Designing a minibinder against a bacterial acylphosphatase

Target, bacterial acylphosphatase: MKNAVRVRVTGRVQGVGFRYFTCRHARRLGITGWVRNEYDGSVLVQMQGPSEVLEDMCRCLEKGPDYSDVEEVQSLQTSFDQTLVGFSLRS

Starting minibinder: VEELIKKLRELGEVDEGPAFDPDEPRLYVFKNKEKGYWILILIENGIPRIKTFDASKYTEDQAAAEVLP

A model of the two together, with the target as the first chain:
């Protein structure tokens, strides 16, 4: 069963390549969705795929790229949006 | 710019970076594994910005942080 989750990542996560890192791993894992920076300094991620794959992706997000410092990864189940194709970067 | 990307593909691997939403800008990442360089090409409104990174000093993610808006 495919899931959709919205994830908010806090910490030192902007300006450190987090969005690019997220896209690289999501594409490797076949996850659809998007990633963007939030005004409050967090990174917001929509990700859709099989549950076990999304769990793997969350583990990647908890680590983050070098020079990041992830403080918290909060997730919330969302409805699946079939219009999303691939994994994109939002500014 | 397309001619440059074509030439770079003859020299090594060129990845298309993440799709932007909306579809502009576009990012291409050239990876020269033998010599240890990244070349990132960001195209905004048809105008390329090109930056080269020493892979011994920058990870791929760090290089992207320097060029992405």
């Amino acid at each position: 069963m495919k899931n959709a989750v919205r994830v908010r990542v806090t910490g030192r996560v902007q300006g450190v390549g987090f969005r690019y890192f997220t896209c690289r791993h999501a594409r490797r894992l076949g996850i659809t969705g998007w990633v963007r920076n939030e005004y409050d300094g967090s990174v917001l991620v929509q990700m859709q795929g099989p549950s076990e794959v999304l769990e793997d992706m969350c583990r990647c997000l908890e680590k983050g790229p070098d020079y990041s410092d992830v403080e918290e990864v909060q997730s919330l189940q969302t409805s699946f949006d079939q219009t999303l194709v691939g994994f994109s970067l939002r500014s | 710019v397309e001619e440059l990307i074509k030439k770079l593909r003859e020299l090594g691997e060129v990845d298309e970076g993440p799709a932007f939403d909306p579809d502009e800008p576009r990012l291409y990442v050239f990876k020269n594994k033998e010599k240890g360089y990244w070349i990132l090409i960001l195209i905004e409104n048809g105008i390329p910005r090109i930056k080269t990174f020493d892979a011994s000093k920058y990870t791929e993610d760090q290089a992207a942080a320097e060029v992405l808006p």

All structures and effects described here are predicted by modelling, and none has been checked by experiment.

Step 1. Do the binder loop mutations F20→E and L68→F undermine what the starting design does well against the target?

Result: No, they are predicted to build on it. Position 20 trades packing on target L89 for a salt bridge with target R90. Position 68 keeps L89 but exchanges target Y20 for R19. The pose shifts, bringing binder E24 and P25 against the target's tail while binder P18 loses its original packing. Charge pairing and a broader hydrophobic surface may both help. This design becomes the reference, the best so far, on which further mutations are made.

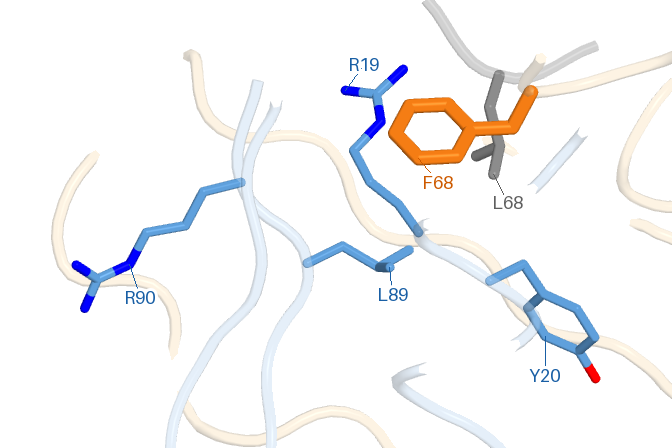
L68→F beside target R19, Y20, L89 and R90, with the old side chain gray, the new one orange and target residues blue. Only one of the repeated predictions is pictured each time, with dashes for its possible hydrogen bonds; only those that persist from model to model count as bonds in the text.

Step 2. Could P25→L, in a loop, and A64→P, in the second helix, cost the binder some of its grip?

Result: Yes, the predicted grip loosens greatly, and no reliable pose emerges. In the reference, P25 rests on target L89, R90 and S91, and A64 on target Y20. Proline may disrupt the helix, or leucine may relax the loop.

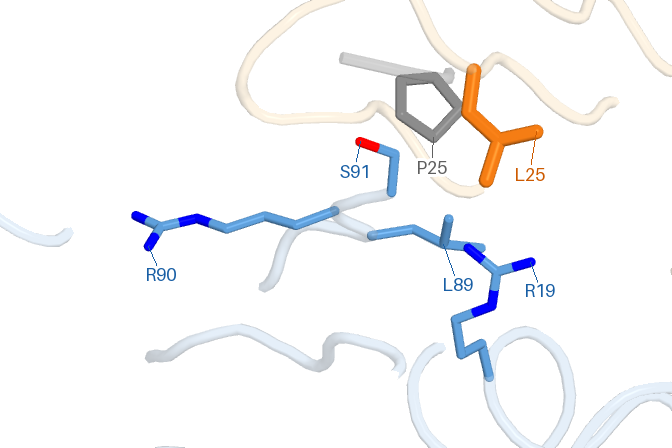
P25→L near target L89, R90 and S91.

Step 3. What verdict would you give E16→D, in the first strand?

Result: Very unfavourable; predicted binding falls sharply and the pose becomes uncertain. E16 only grazes target R27, so contacts explain little. Aspartate keeps the charge but generally suits strands less well.

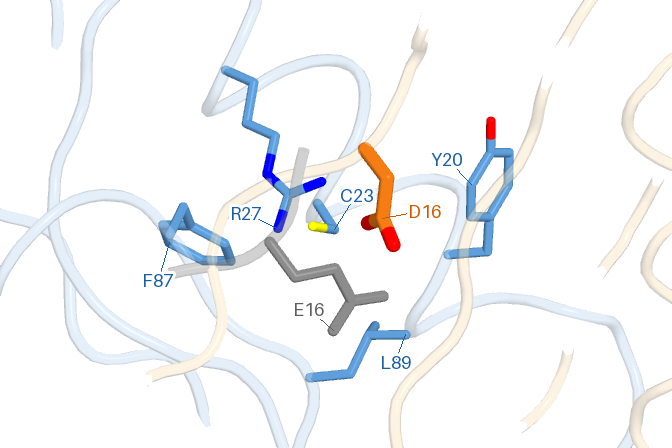
E16→D, overlaid on the earlier pose, near target C23 and R27.

Step 4. Do E24→S, in a loop, and V29→I, in the second strand, undermine the reference?

Result: Yes, severely in the prediction, which finds no dependable pose. E24 lies against target R90 and hydrogen-bonds to the S91 backbone, while V29 packs on target Y20. Serine may lack the reach, or isoleucine may crowd the ring.

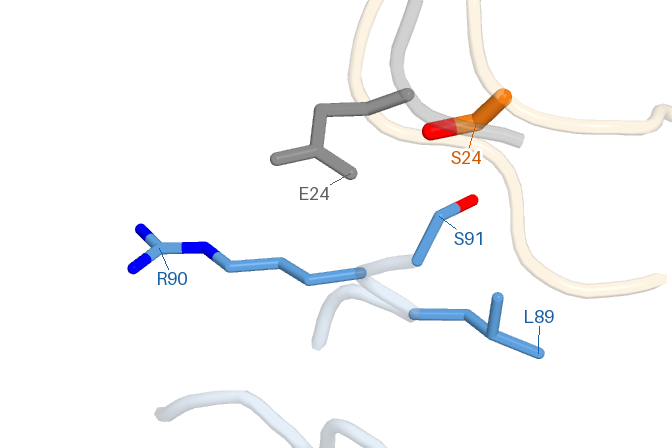
E24→S near target R90 and S91.

Step 5. Could L27→I, in the second strand, loosen the binder's grip?

Result: Yes, the modelled grip is far weaker, with no settled pose. L27 sits against target Y20. Isoleucine is the same size but branches nearer the backbone, so shape appears to matter here as well as hydrophobicity.

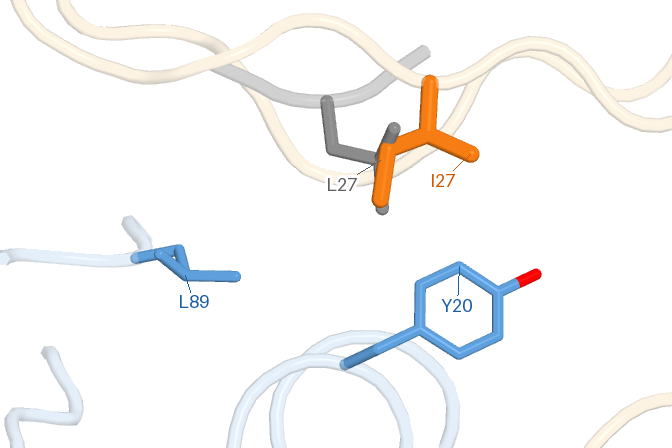
L27→I beside target Y20 and L89.

Step 6. What verdict would you give F68→L with P69→N, at the binder's C-terminus?

Result: Strongly unfavourable; computed binding drops and the pose is unresolved. F68 covers target R19 and L89, and P69 meets target G15. Losing either the aromatic surface or proline's rigidity could be responsible.

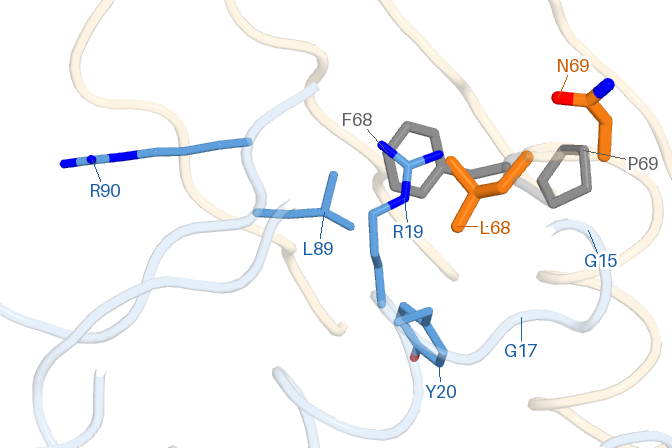
P69→N and F68→L near target G15, R19 and L89.

Step 7. Does V29→T, in the second strand, undermine the reference?

Result: Yes, predicted binding declines. Threonine replaces valine's packing on target Y20 with a hydrogen bond, and binder P25 loses touch with target L89 and R90. The two side chains are similar in shape, which suggests that the new bond does not repay the lost nonpolar contact.

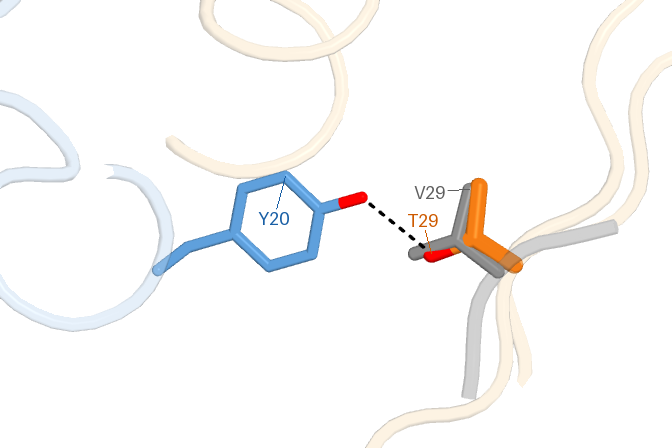
V29→T beside target Y20.

Step 8. Could the loop mutations E20→W and P69→S cost the binder some grip?

Result: Yes, a great deal is predicted to go, and the binder cannot be placed reliably. Tryptophan cannot reproduce E20's salt bridge to target R90, and serine lacks the ring that P69 sets against target G15. Either loss could matter.

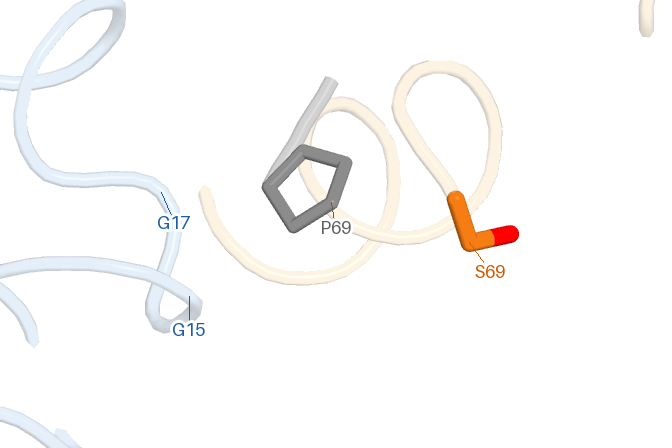
P69→S, overlaid on the earlier pose, near target G15 and G17.

Step 9. What verdict would you give P18→K, in the loop after the first strand?

Result: Unfavourable; expected binding goes down and the pose is in doubt. P18 touches target V85 in the reference. Lysine may free a backbone that proline holds in a useful shape.

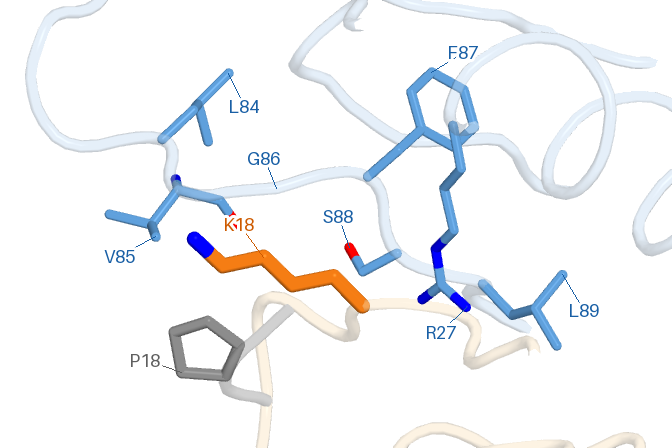
P18→K, overlaid on the earlier pose, near target R27, V85 and L89.

Step 10. Do the loop mutations P18→L and P69→H undermine the reference?

Result: Yes, the model rates them worse and gives no trustworthy pose. The prolines contact target V85 and G15, respectively. Losing their rigidity is a plausible cause, though the two effects cannot be separated.

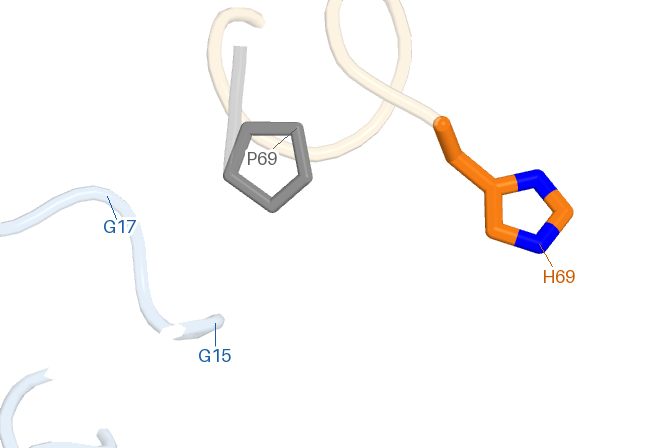
P69→H, overlaid on the earlier pose, near target G15 and G17.

Step 11. Could G17→A, in the first strand, weaken the binder's hold?

Result: No, the predicted hold tightens. Glycine only brushes target R27 and F87, whereas alanine's methyl group nestles against target Y20, C23 and L89, apparently filling a small hydrophobic gap. Binder P18 now meets target R27 and S88 and forms a backbone hydrogen bond with L89, although binder P25 leaves L89 and R90. This becomes the reference.

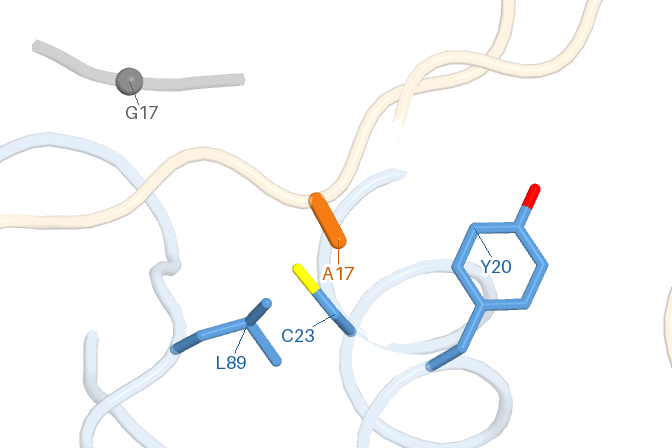
G17→A, with the old binder overlaid on the new pose, beside target Y20, C23 and L89.

Step 12. What verdict would you give E10→K, in the first helix, with E60→R, in the second?

Result: Favourable; predicted binding goes up. Position 10 makes no lasting target contact in either form. R60 still packs on target Y20 and R24, but gives up glutamate's hydrogen bond to Y20 and salt bridge to R24, placing like charges close together. Binder D15 gains a hydrogen bond to Y20, while binder P18 and A65 lose target S88 and Y67, respectively. These contacts do not readily explain the gain, and neither mutation can be credited alone. Both are carried forward.

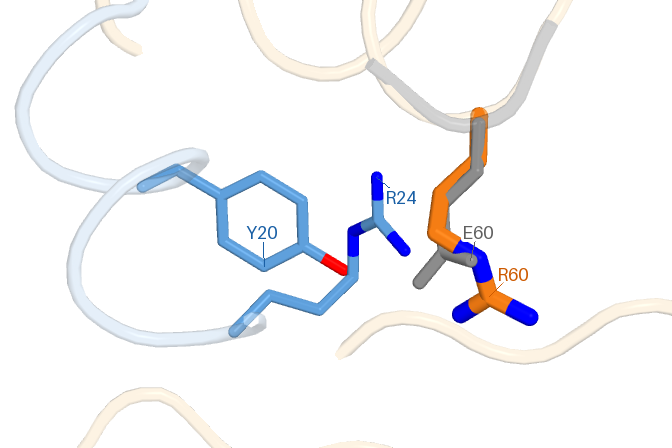
E60→R beside target Y20 and R24.

Step 13. Do P18→E, in a loop, and A64→V, in the second helix, undermine the reference?

Result: Yes, heavily, according to the prediction. E18 keeps the backbone bond to target L89 but loses proline's packing on R27. V64 still touches target Y20, perhaps too tightly. Binder D15 switches from Y20 to a salt bridge with target R24, and binder E24 loses target R90 and S91. New contacts from binder A19 to L89 and R60 to Y20 apparently do not compensate.

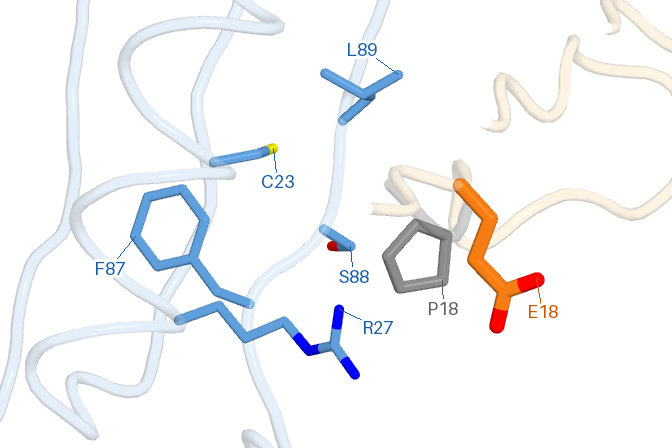
P18→E near target R27, S88 and L89.

Step 14. Could L27→F, in the second strand, and F68→R, near the C-terminus, cost some grip?

Result: Yes, the computed grip loosens drastically and no clear pose remains. Phenylalanine may be too bulky where L27 meets target Y20. Arginine brings positive charge to where F68 lies on target R19 and L89, which could also hurt.

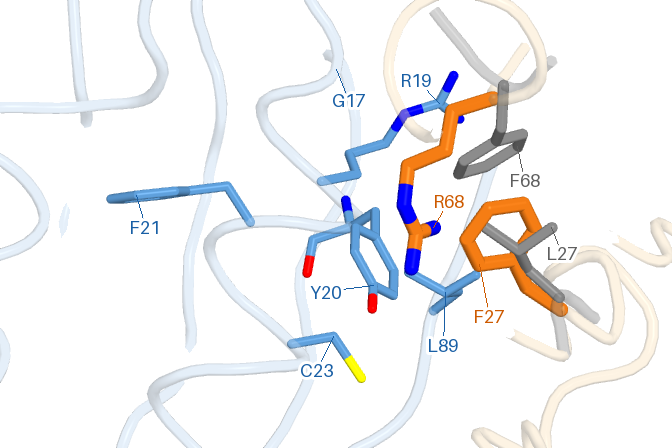
F68→R and L27→F, overlaid on the earlier pose, near target R19, Y20 and L89.

Step 15. What verdict would you give L11→Q, in the first helix?

Result: Highly unfavourable; predicted binding goes far down. Neither residue contacts the target steadily, and binder D15 even gains packing on target Y20 and R24, so the interface offers no explanation. A polar residue here may disturb the binder's own core.

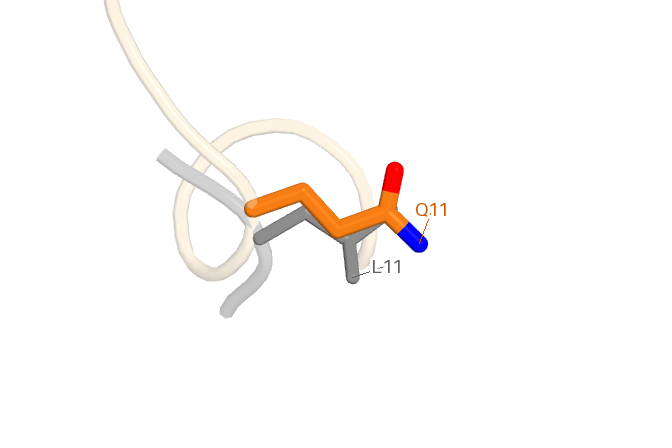
L11→Q, with no target residue close enough to be drawn.

Step 16. Does the loop mutation A19→G undermine the reference?

Result: No, it is predicted to improve on it. Both residues merely skim target S88 and L89, leaving the gain unexplained by contacts. Glycine may let the loop settle more comfortably along the target's strand. This becomes the reference.

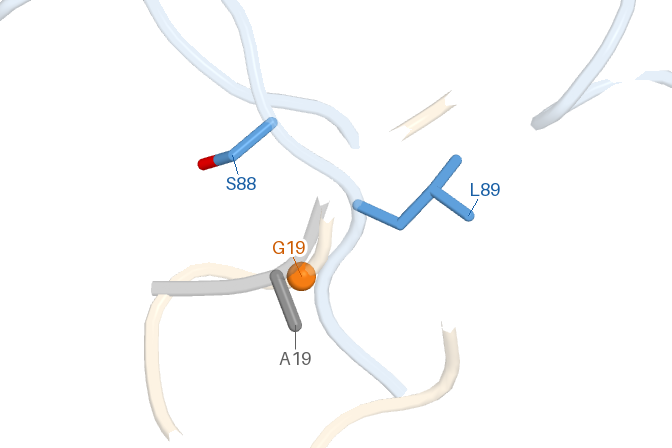
A19→G near target S88 and L89.

Step 17. Could Q62→R, in the second helix, reduce the binder's grip?

Result: Yes, the modelled grip loosens. Both side chains lie against target D66 and Y67, and arginine turns the hydrogen bond to D66 into a salt bridge. That pairing may not cover the cost of ordering a longer side chain and stripping water from its charge.

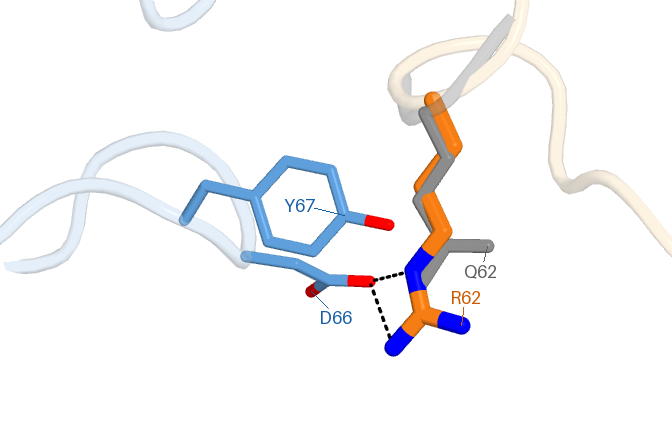
Q62→R beside target D66 and Y67.

Step 18. What verdict would you give A64→G, in the second helix, with F68→L, near the C-terminus?

Result: Very unfavourable; predicted binding collapses, leaving no reliable pose. Glycine removes the methyl group touching target Y20 and may weaken the helix. Leucine offers target R19 and L89 less surface than phenylalanine. Either could contribute.

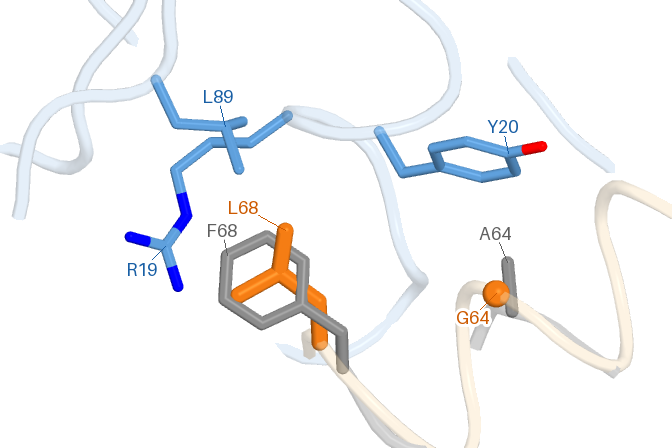
F68→L and A64→G near target R19, Y20 and L89.

The best design is the reference from step 16, carrying E10→K, G17→A, A19→G, F20→E, E60→R and L68→F. It has a confidently modelled interface and is predicted to bind far better than the start.

Final minibinder: VEELIKKLRKLGEVDEAPGEDPDEPRLYVFKNKEKGYWILILIENGIPRIKTFDASKYTRDQAAAEVFP

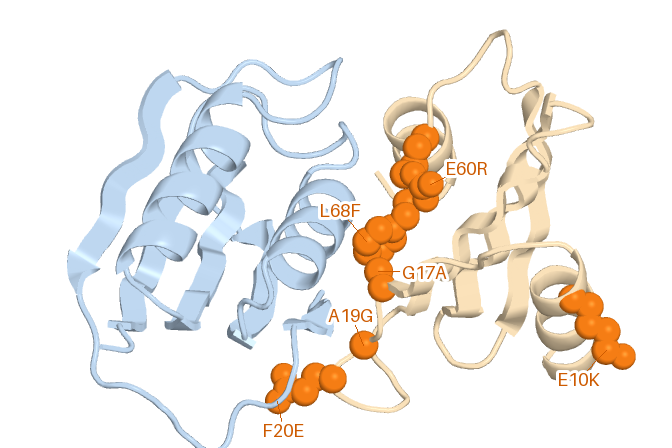
The final complex, with the target pale blue, the binder pale orange and side chains that differ from the start as orange spheres.

The predictions favour a close, mostly nonpolar fit around target Y20, C23 and L89, with alanine at binder position 17, leucine at 27 and valine at 29. Small A64 and aromatic F68, the latter against target R19 and L89, also appear suitable, though they were only varied alongside other mutations.

Around that centre, the favoured design runs backbone hydrogen bonds from binder P18 and E20 to target L89, with glycine between them, and from P69 to the target's G15–G17 loop. Acidic E20 and E24 face target R90, D61 pairs with target R24, and neutral Q62 meets target D66.

The predictions argue against changing the branching at binder position 27, making 29 or 11 polar, shortening E16 or replacing P18. They also caution against chasing polar contacts for their own sake, since both a new hydrogen bond at 29 and a new salt bridge at 62 come with weaker predicted binding.